Nanobody variants against a Mycetocola DUF4180 domain-containing protein

The target is a DUF4180 domain-containing protein from Mycetocola, possibly just one domain of it: MRLEEIAEHRVMVLPEIGEYVTTPDGMAELIGSLWGQSVTLVAIPRERLDPEFFRLASGVAGEFLQKLVNYRTPVAIIGDITAEVSASAPLHDFVWESNRGTQVWFEPSLDALRERLRA

The starting nanobody (VHH) is: QVQLVESGGGLVQAGGSLRLSCAASGFSIRDHPAAWFRRAPGKEREFVAAIDAIEGNTFYTDSVKGRFTISRDHAKNTVSLQMNSLRPEDTAVYYCATRDRDTGKEYWGQGTRVTVSA

Co-folded model of the target and the binder:
């Protein structure tokens, strides 16, 4: 993983290759890595998420994201999720509501995230 | 001002147990996440365990899973680490830390030494 300064944010960018962060062990590793680095936001490529994350009924997204919110760490999910959003009205609504807030964002690319944070 | 003071370290034989305590002042632990880290001689500080704000979900590094338990006591404003089945590899200075949920600022204790003899 790497740290990137974007405007007033210190963003921890996870690599696309690696184990899922949505497992208990992956979550523990992510939580541990947040300490001591003054991270204000975590950018997580969709490849690091169990595919069940995008099926809301699985509970994976709710559980994972709530744990990060509890640590006061905003998260940006990076990647093209058009297919998933098109196939699921609940996911579409969740993404739309999340993007209107400040805790969880879905951005198609890291460049899109950079544009949002600089705005 | 926020202070974190660890206690409970010491010398223990392998297979034994210790309970570390972290007393917080100037800061309520109820609303903020807390964690334990350790630094073994000649090594970098590593994550041991964390507990989240409010809901109390816990997270452990693989090497301590099943042996260590993080908890907190809201009435005493303390965070504890129960360490069972200790091994020589657990020898380290143990640090507690908390993170202000509203500002993201981190506070760290001075550490307590744990030595596990064979």

The site is a largely helical patch with target Trp35 and Arg72 on adjoining loops. Binder CDR1, CDR3 and framework residues surround target Trp35, while CDR2 meets target Ile31, Asn70 and Tyr71. Numbering runs sequentially along each chain, without an antibody scheme. All complexes are modelled and all outcomes predicted from them, so nothing here is measured.

Round 1 pairs Asp52Ser with Arg99Tyr and badly underperforms the start in silico. Binder Asp52 originally hydrogen-bonds to target Asn70, and binder Arg99 to target Thr73 and the Val39 backbone. Losing those bonds may matter, but the variant has no reliable pose to inspect.

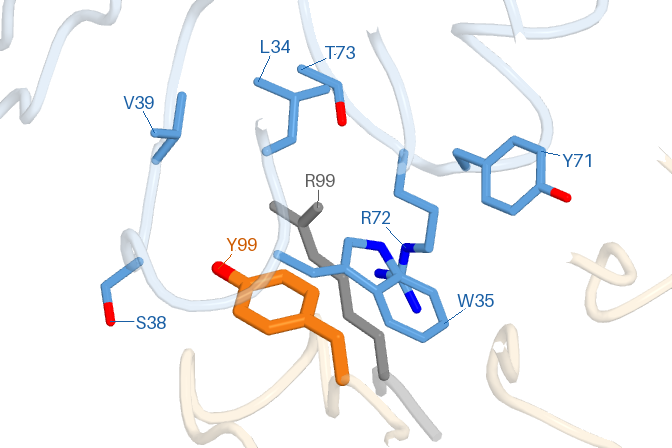
Arg99Tyr near target Trp35, Val39 and Thr73, with the old side chain gray, the new one orange and the target blue. Here and below, any dashes link polar atoms that lie close in one sampled model; the text counts only contacts that most of the models share.

Round 2, Ala34Ser with Gly104Met, comes out far ahead in the prediction and becomes the baseline. Binder position 34 only grazes the target either way. Binder Gly104 has no steady contact, whereas methionine lies against target Arg72, whose long aliphatic stem suits a flexible nonpolar partner. That is a plausible explanation, though neither mutation is tested alone.

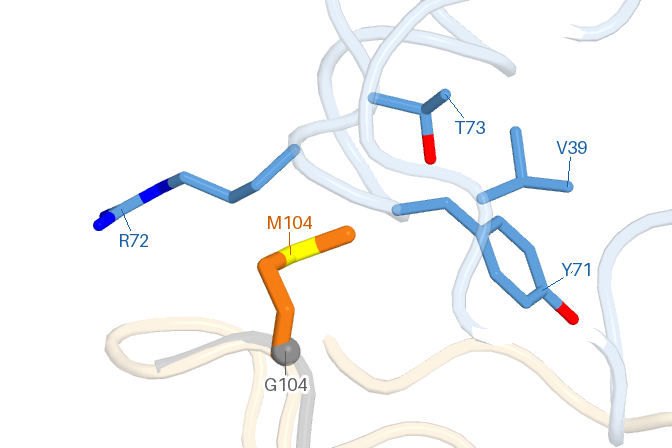
Gly104Met beside target Tyr71, Arg72 and Thr73.

Round 3 tries Arg99Lys, and the prediction is essentially unchanged, so the baseline stays. Lysine still rests on target Trp35 and trades arginine's hydrogen bonds for one to the target Leu34 backbone. Either long, positive side chain seems to serve.

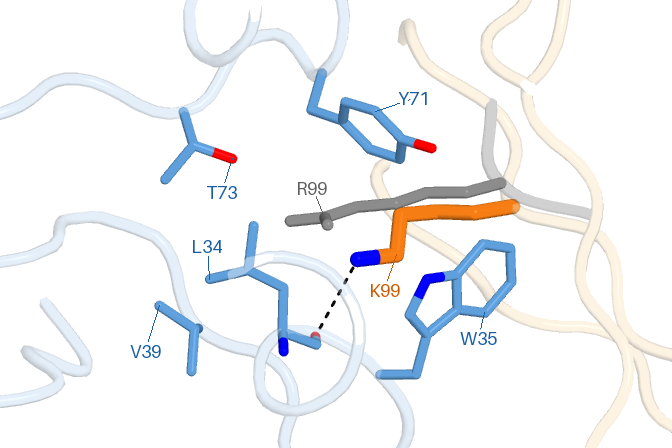
Arg99Lys among target Leu34, Trp35, Val39 and Thr73.

Round 4 combines Ala35Met and Ala50Met, giving a much poorer predicted binder. Binder Ala35 sits against target Trp35, and binder Ala50 brushes target Ile31 and Tyr71. The variant cannot be placed with confidence; perhaps these spaces are too tight for one or both methionines.

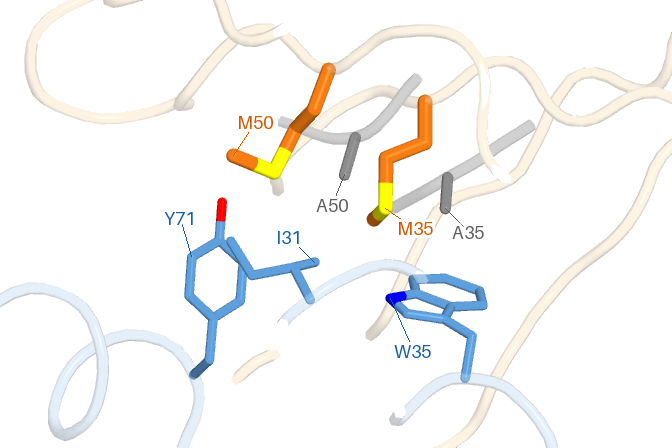
Ala35Met and Ala50Met with target Ile31, Trp35 and Tyr71.

In round 5, Arg99Thr plus Glu106Leu makes the modelled interaction far weaker. Both original residues flank target Trp35 and hydrogen-bond to the target backbone. Threonine has much less reach and leucine's side chain cannot hydrogen-bond, which may be why no dependable pose emerges.

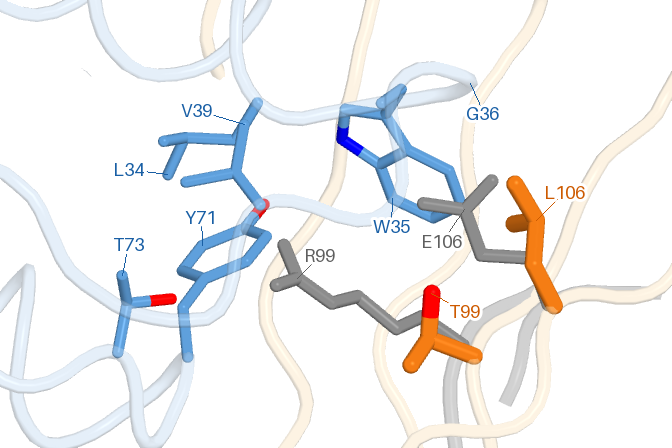
Arg99Thr and Glu106Leu laid onto the baseline pose, near target Trp35 and Gly36.

Round 6, Pro33Ile with Arg101Trp, finishes about level in silico and is not kept. Binder Ile33 touches target Trp35 as well as Tyr71, and binder Trp101 meets target Asn70 and Arg72 without arginine's like charge. CDR2 gains backbone bonds to target Tyr71, but binder Asp52 loses its bond to target Asn70, and binder Asp102 its salt bridge to target Arg72. Gains and losses may cancel.

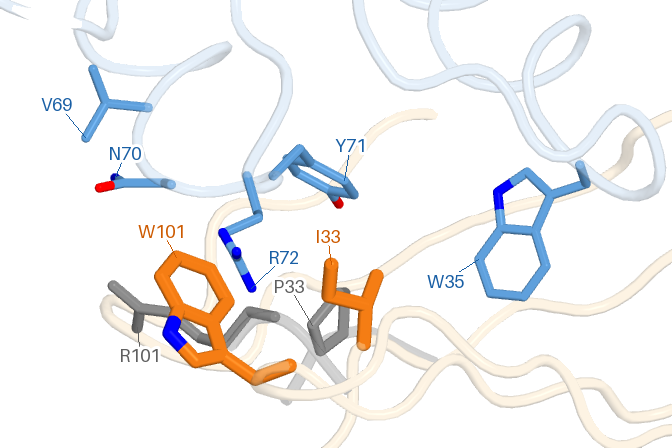
Pro33Ile and Arg101Trp with target Trp35, Asn70, Tyr71 and Arg72.

Round 7 tests Asp52Phe, which falls far behind in the prediction. The ring reaches target Ile31, Lys67 and Tyr71 but gives up the hydrogen bond to target Asn70. Even with extra contacts from binder Pro33 and Arg99, bulk appears a poor substitute for a small polar group here.

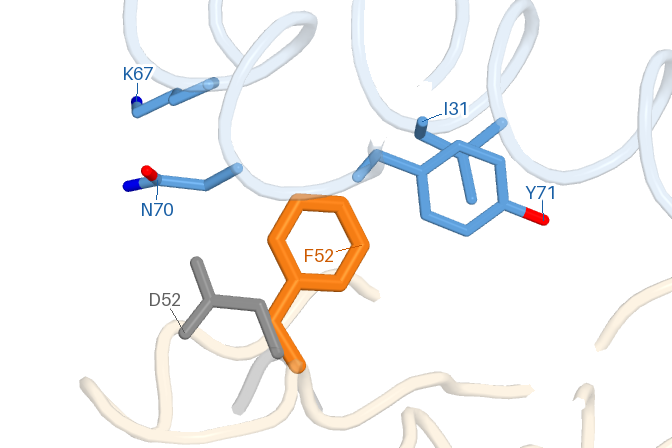
Asp52Phe among target Ile31, Lys67, Asn70 and Tyr71.

Round 8 joins Glu55Asp to Arg99Lys and outperforms the baseline in silico, so both carry forward. In the outgoing baseline, binder Glu55 only skims target Asn70; the shorter aspartate hydrogen-bonds to it. Binder Lys99 again bonds to the target Leu34 backbone, and binder Pro33 gains contact with target Trp35. Since Arg99Lys alone is neutral, Asp55 probably supplies the gain, possibly in concert with the lysine.

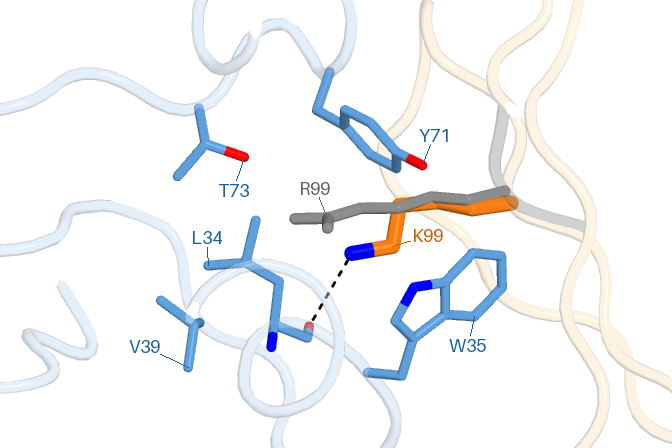
Arg99Lys beside target Leu34 and Trp35.

Round 9, Asp52Phe with Phe59Leu, is expected to hurt greatly. Binder Phe59 normally covers target Met27, Ala28, Ile31 and Lys67, and the variant has no trustworthy pose. Asp52Phe is already damaging alone, so this says little about leucine.

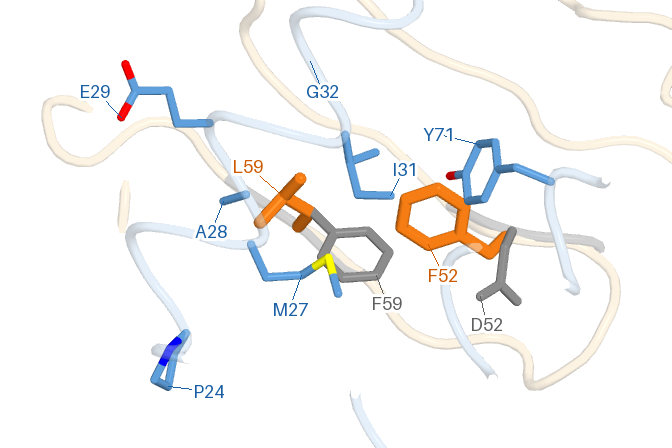
Asp52Phe and Phe59Leu laid onto the baseline pose, near target Met27, Ala28, Ile31 and Tyr71.

Round 10 brings Ser34Arg and Asp102Met, and the modelled interaction weakens. Binder position 34 stays at the fringe of target Trp35, while binder Met102 replaces a salt bridge to target Arg72 with a glancing touch. The lost charge pair could contribute, but its cost is not isolated.

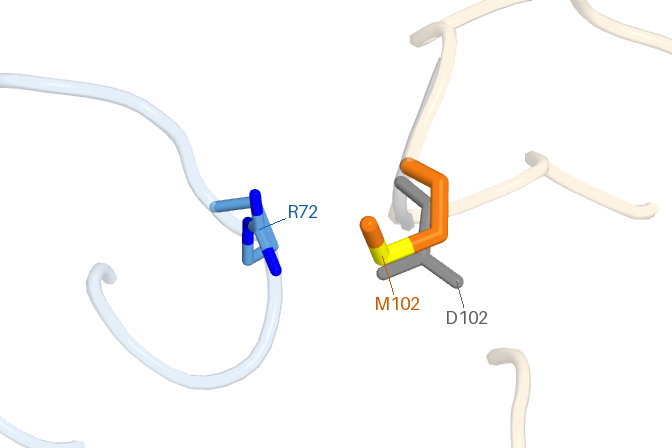
Asp102Met next to target Arg72.

In round 11, Ser34Tyr yields a far poorer predicted binder. Like serine, tyrosine hardly meets target Trp35, yet contacts shift around it. Binder Lys99 and Arg101 lose their bonds to the target backbone and binder Asp102 loses its salt bridge, while CDR1 gains contacts with target Arg72. The large ring may be rearranging the binder's loops.

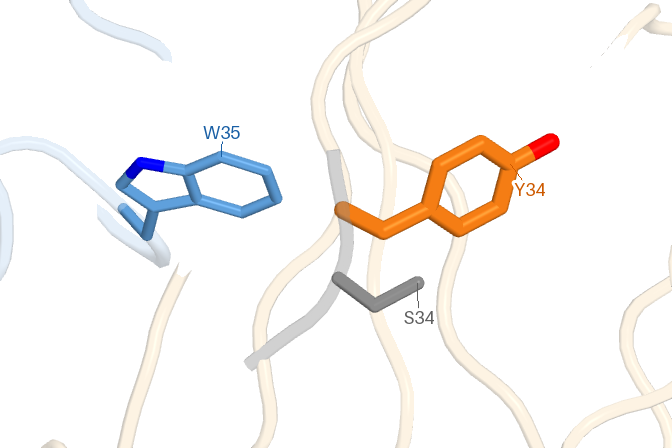
Ser34Tyr near target Trp35.

Round 12 takes Ser34Arg alone, and it underperforms in silico. Contact with target Trp35 remains marginal, so the contacts offer no explanation. This mutation could, however, account for round 10 without any penalty from Asp102Met.

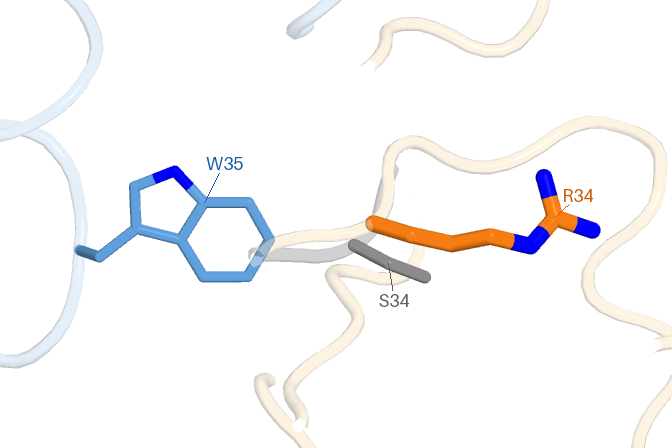
Ser34Arg near target Trp35.

Round 13, Phe59Arg with Arg101Gln, lands far behind in the prediction, with no convincing pose. One mutation puts a charge on the mostly nonpolar patch around target Met27 and Ile31. The other replaces a residue that lies along target Arg72 and bonds to the target Asn70 backbone. Either could be costly.

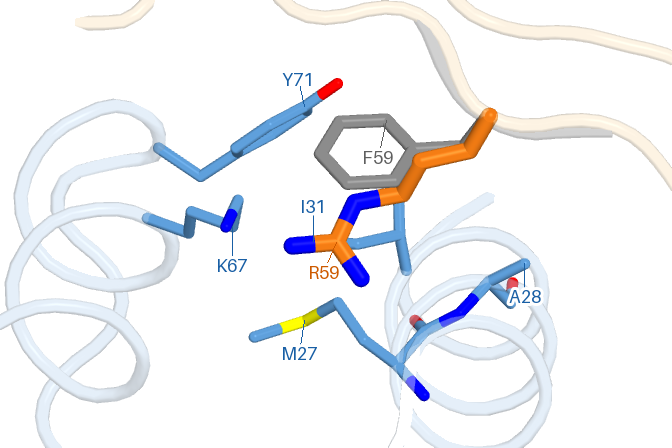
Phe59Arg laid onto the baseline pose, by target Met27, Ala28, Ile31 and Lys67.

With Ser34Gly and Asp55Thr in round 14, the modelled interaction gets much weaker. Threonine loses aspartate's hydrogen bond to target Asn70, and binder Lys99 and Arg101 lose theirs to the target backbone. Glycine may also loosen CDR1, though the two effects cannot be separated.

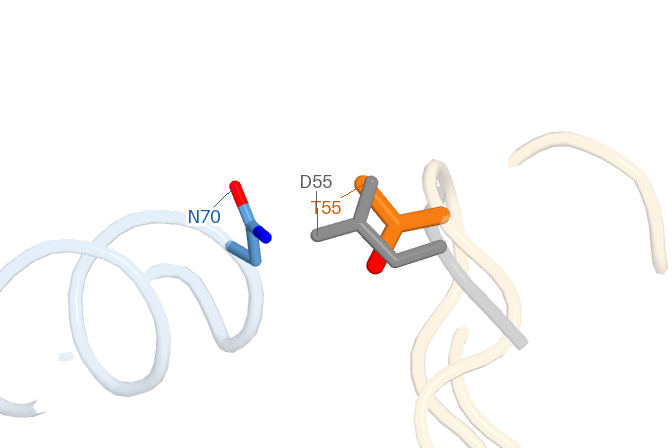
Asp55Thr beside target Asn70.

Round 15 tries Arg101Glu, which is expected to hurt. On paper it looks attractive, turning a like-charge pairing with target Arg72 into a salt bridge. But binder Asp102 loses its own bridge to that arginine, and the bonds to the target Asn70 and Leu34 backbones disappear. The new acid seems merely to displace an existing partner.

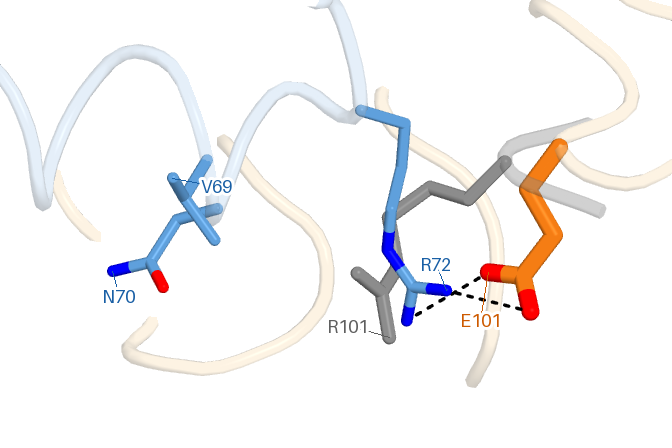
Arg101Glu with target Val69, Asn70 and Arg72.

Round 16 pairs Lys99Phe with Arg101Asn and underperforms heavily in silico. The original long side chains combine packing on target Trp35 and Arg72 with bonds to the target backbone. Phenylalanine lacks a donor group and asparagine lacks reach, but without a credible pose that remains an inference.

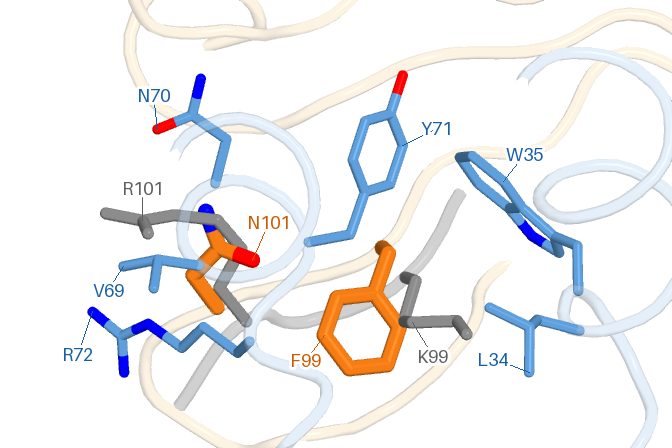
Lys99Phe and Arg101Asn among target Leu34, Trp35, Asn70 and Arg72.

In round 17, Pro33Asn gives a better predicted binder and becomes the baseline. Asparagine keeps proline's contacts with target Trp35 and Tyr71 and adds a hydrogen bond to the target Asn70 backbone, which proline cannot donate. The backbone of binder Arg101 also gains a bond to target Arg72. Adding polar contacts without sacrificing packing probably explains the benefit.

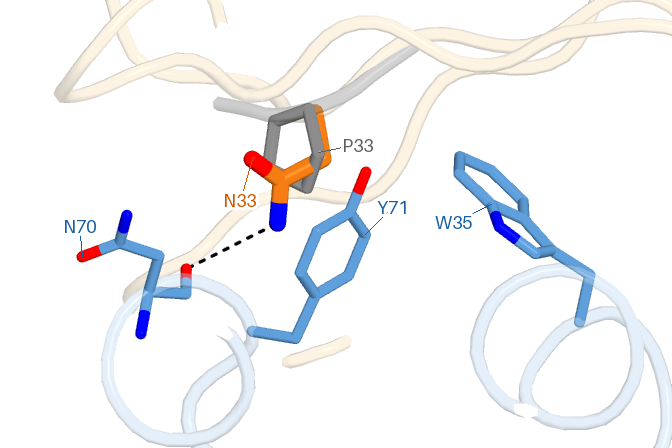
Pro33Asn with target Trp35, Asn70 and Tyr71.

Round 18, Phe59Arg with Thr98Val, comes out far behind in the prediction and cannot be posed reliably. Binder Thr98 scarcely reaches target Trp35, so suspicion falls on removing the ring from target Met27 and Ile31, although Phe59Arg is never tested alone.

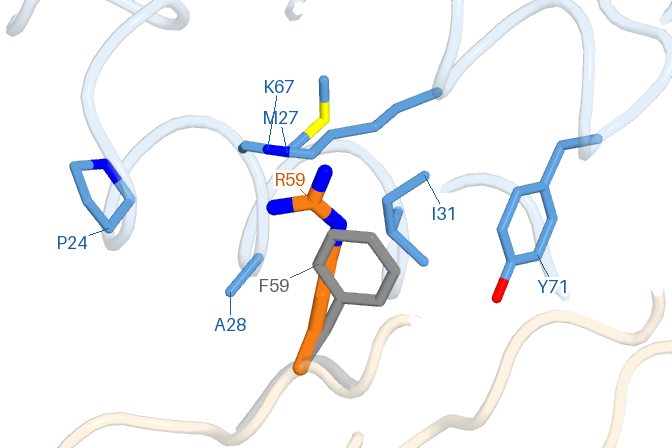
Phe59Arg laid onto the baseline pose, by target Pro24, Met27, Ala28 and Ile31.

Round 19 tests Ile54Tyr, and the modelled interaction gets weaker. Both side chains lean on target Asn70. Elsewhere, binder Trp108 gains contact with target Trp35 while binder Met104 leaves target Arg72, so the cost may be indirect.

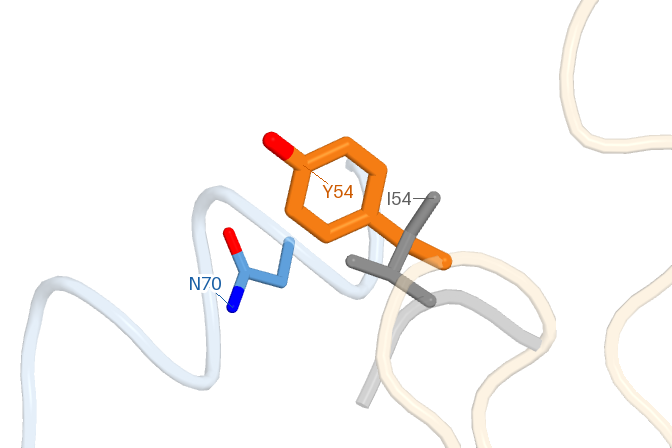
Ile54Tyr beside target Asn70.

The best design overall is the one from round 17, carrying Pro33Asn, Ala34Ser, Glu55Asp, Arg99Lys and Gly104Met. It far outperforms the start in silico and has a confidently modelled interface. Its sequence is: QVQLVESGGGLVQAGGSLRLSCAASGFSIRDHNSAWFRRAPGKEREFVAAIDAIDGNTFYTDSVKGRFTISRDHAKNTVSLQMNSLRPEDTAVYYCATKDRDTMKEYWGQGTRVTVSA

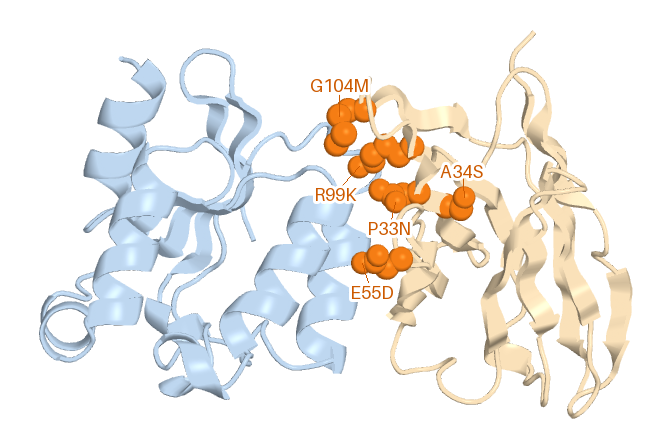
The final complex, with the target pale blue, the binder pale orange and side chains that differ from the start as orange spheres.

The predictions favor a binder that encloses target Trp35 using Asn33, Ala35, Phe37, Ala97, Glu106 and a long, positive residue at 99, either lysine or arginine. Around target Asn70 and Tyr71, they favor compact hydrogen-bonding side chains: binder Asn33, Asp52 and Asp55. Binder Phe59 covers the nonpolar helical patch, and binder Arg101, Asp102 and Met104 surround target Arg72, although the evidence for positions 59, 102 and 104 comes only from paired mutations.

On the binder, the predictions disfavor bulky residues at 34, where serine serves well, as well as phenylalanine at 52, tyrosine at 54 and glutamate at 101. Paired mutations also caution against enlarging Ala35 and Ala50 together, putting a charge at 59, or making 99 short or aromatic. A new contact tends to be favored here when the existing hydrogen bonds and salt bridges survive alongside it.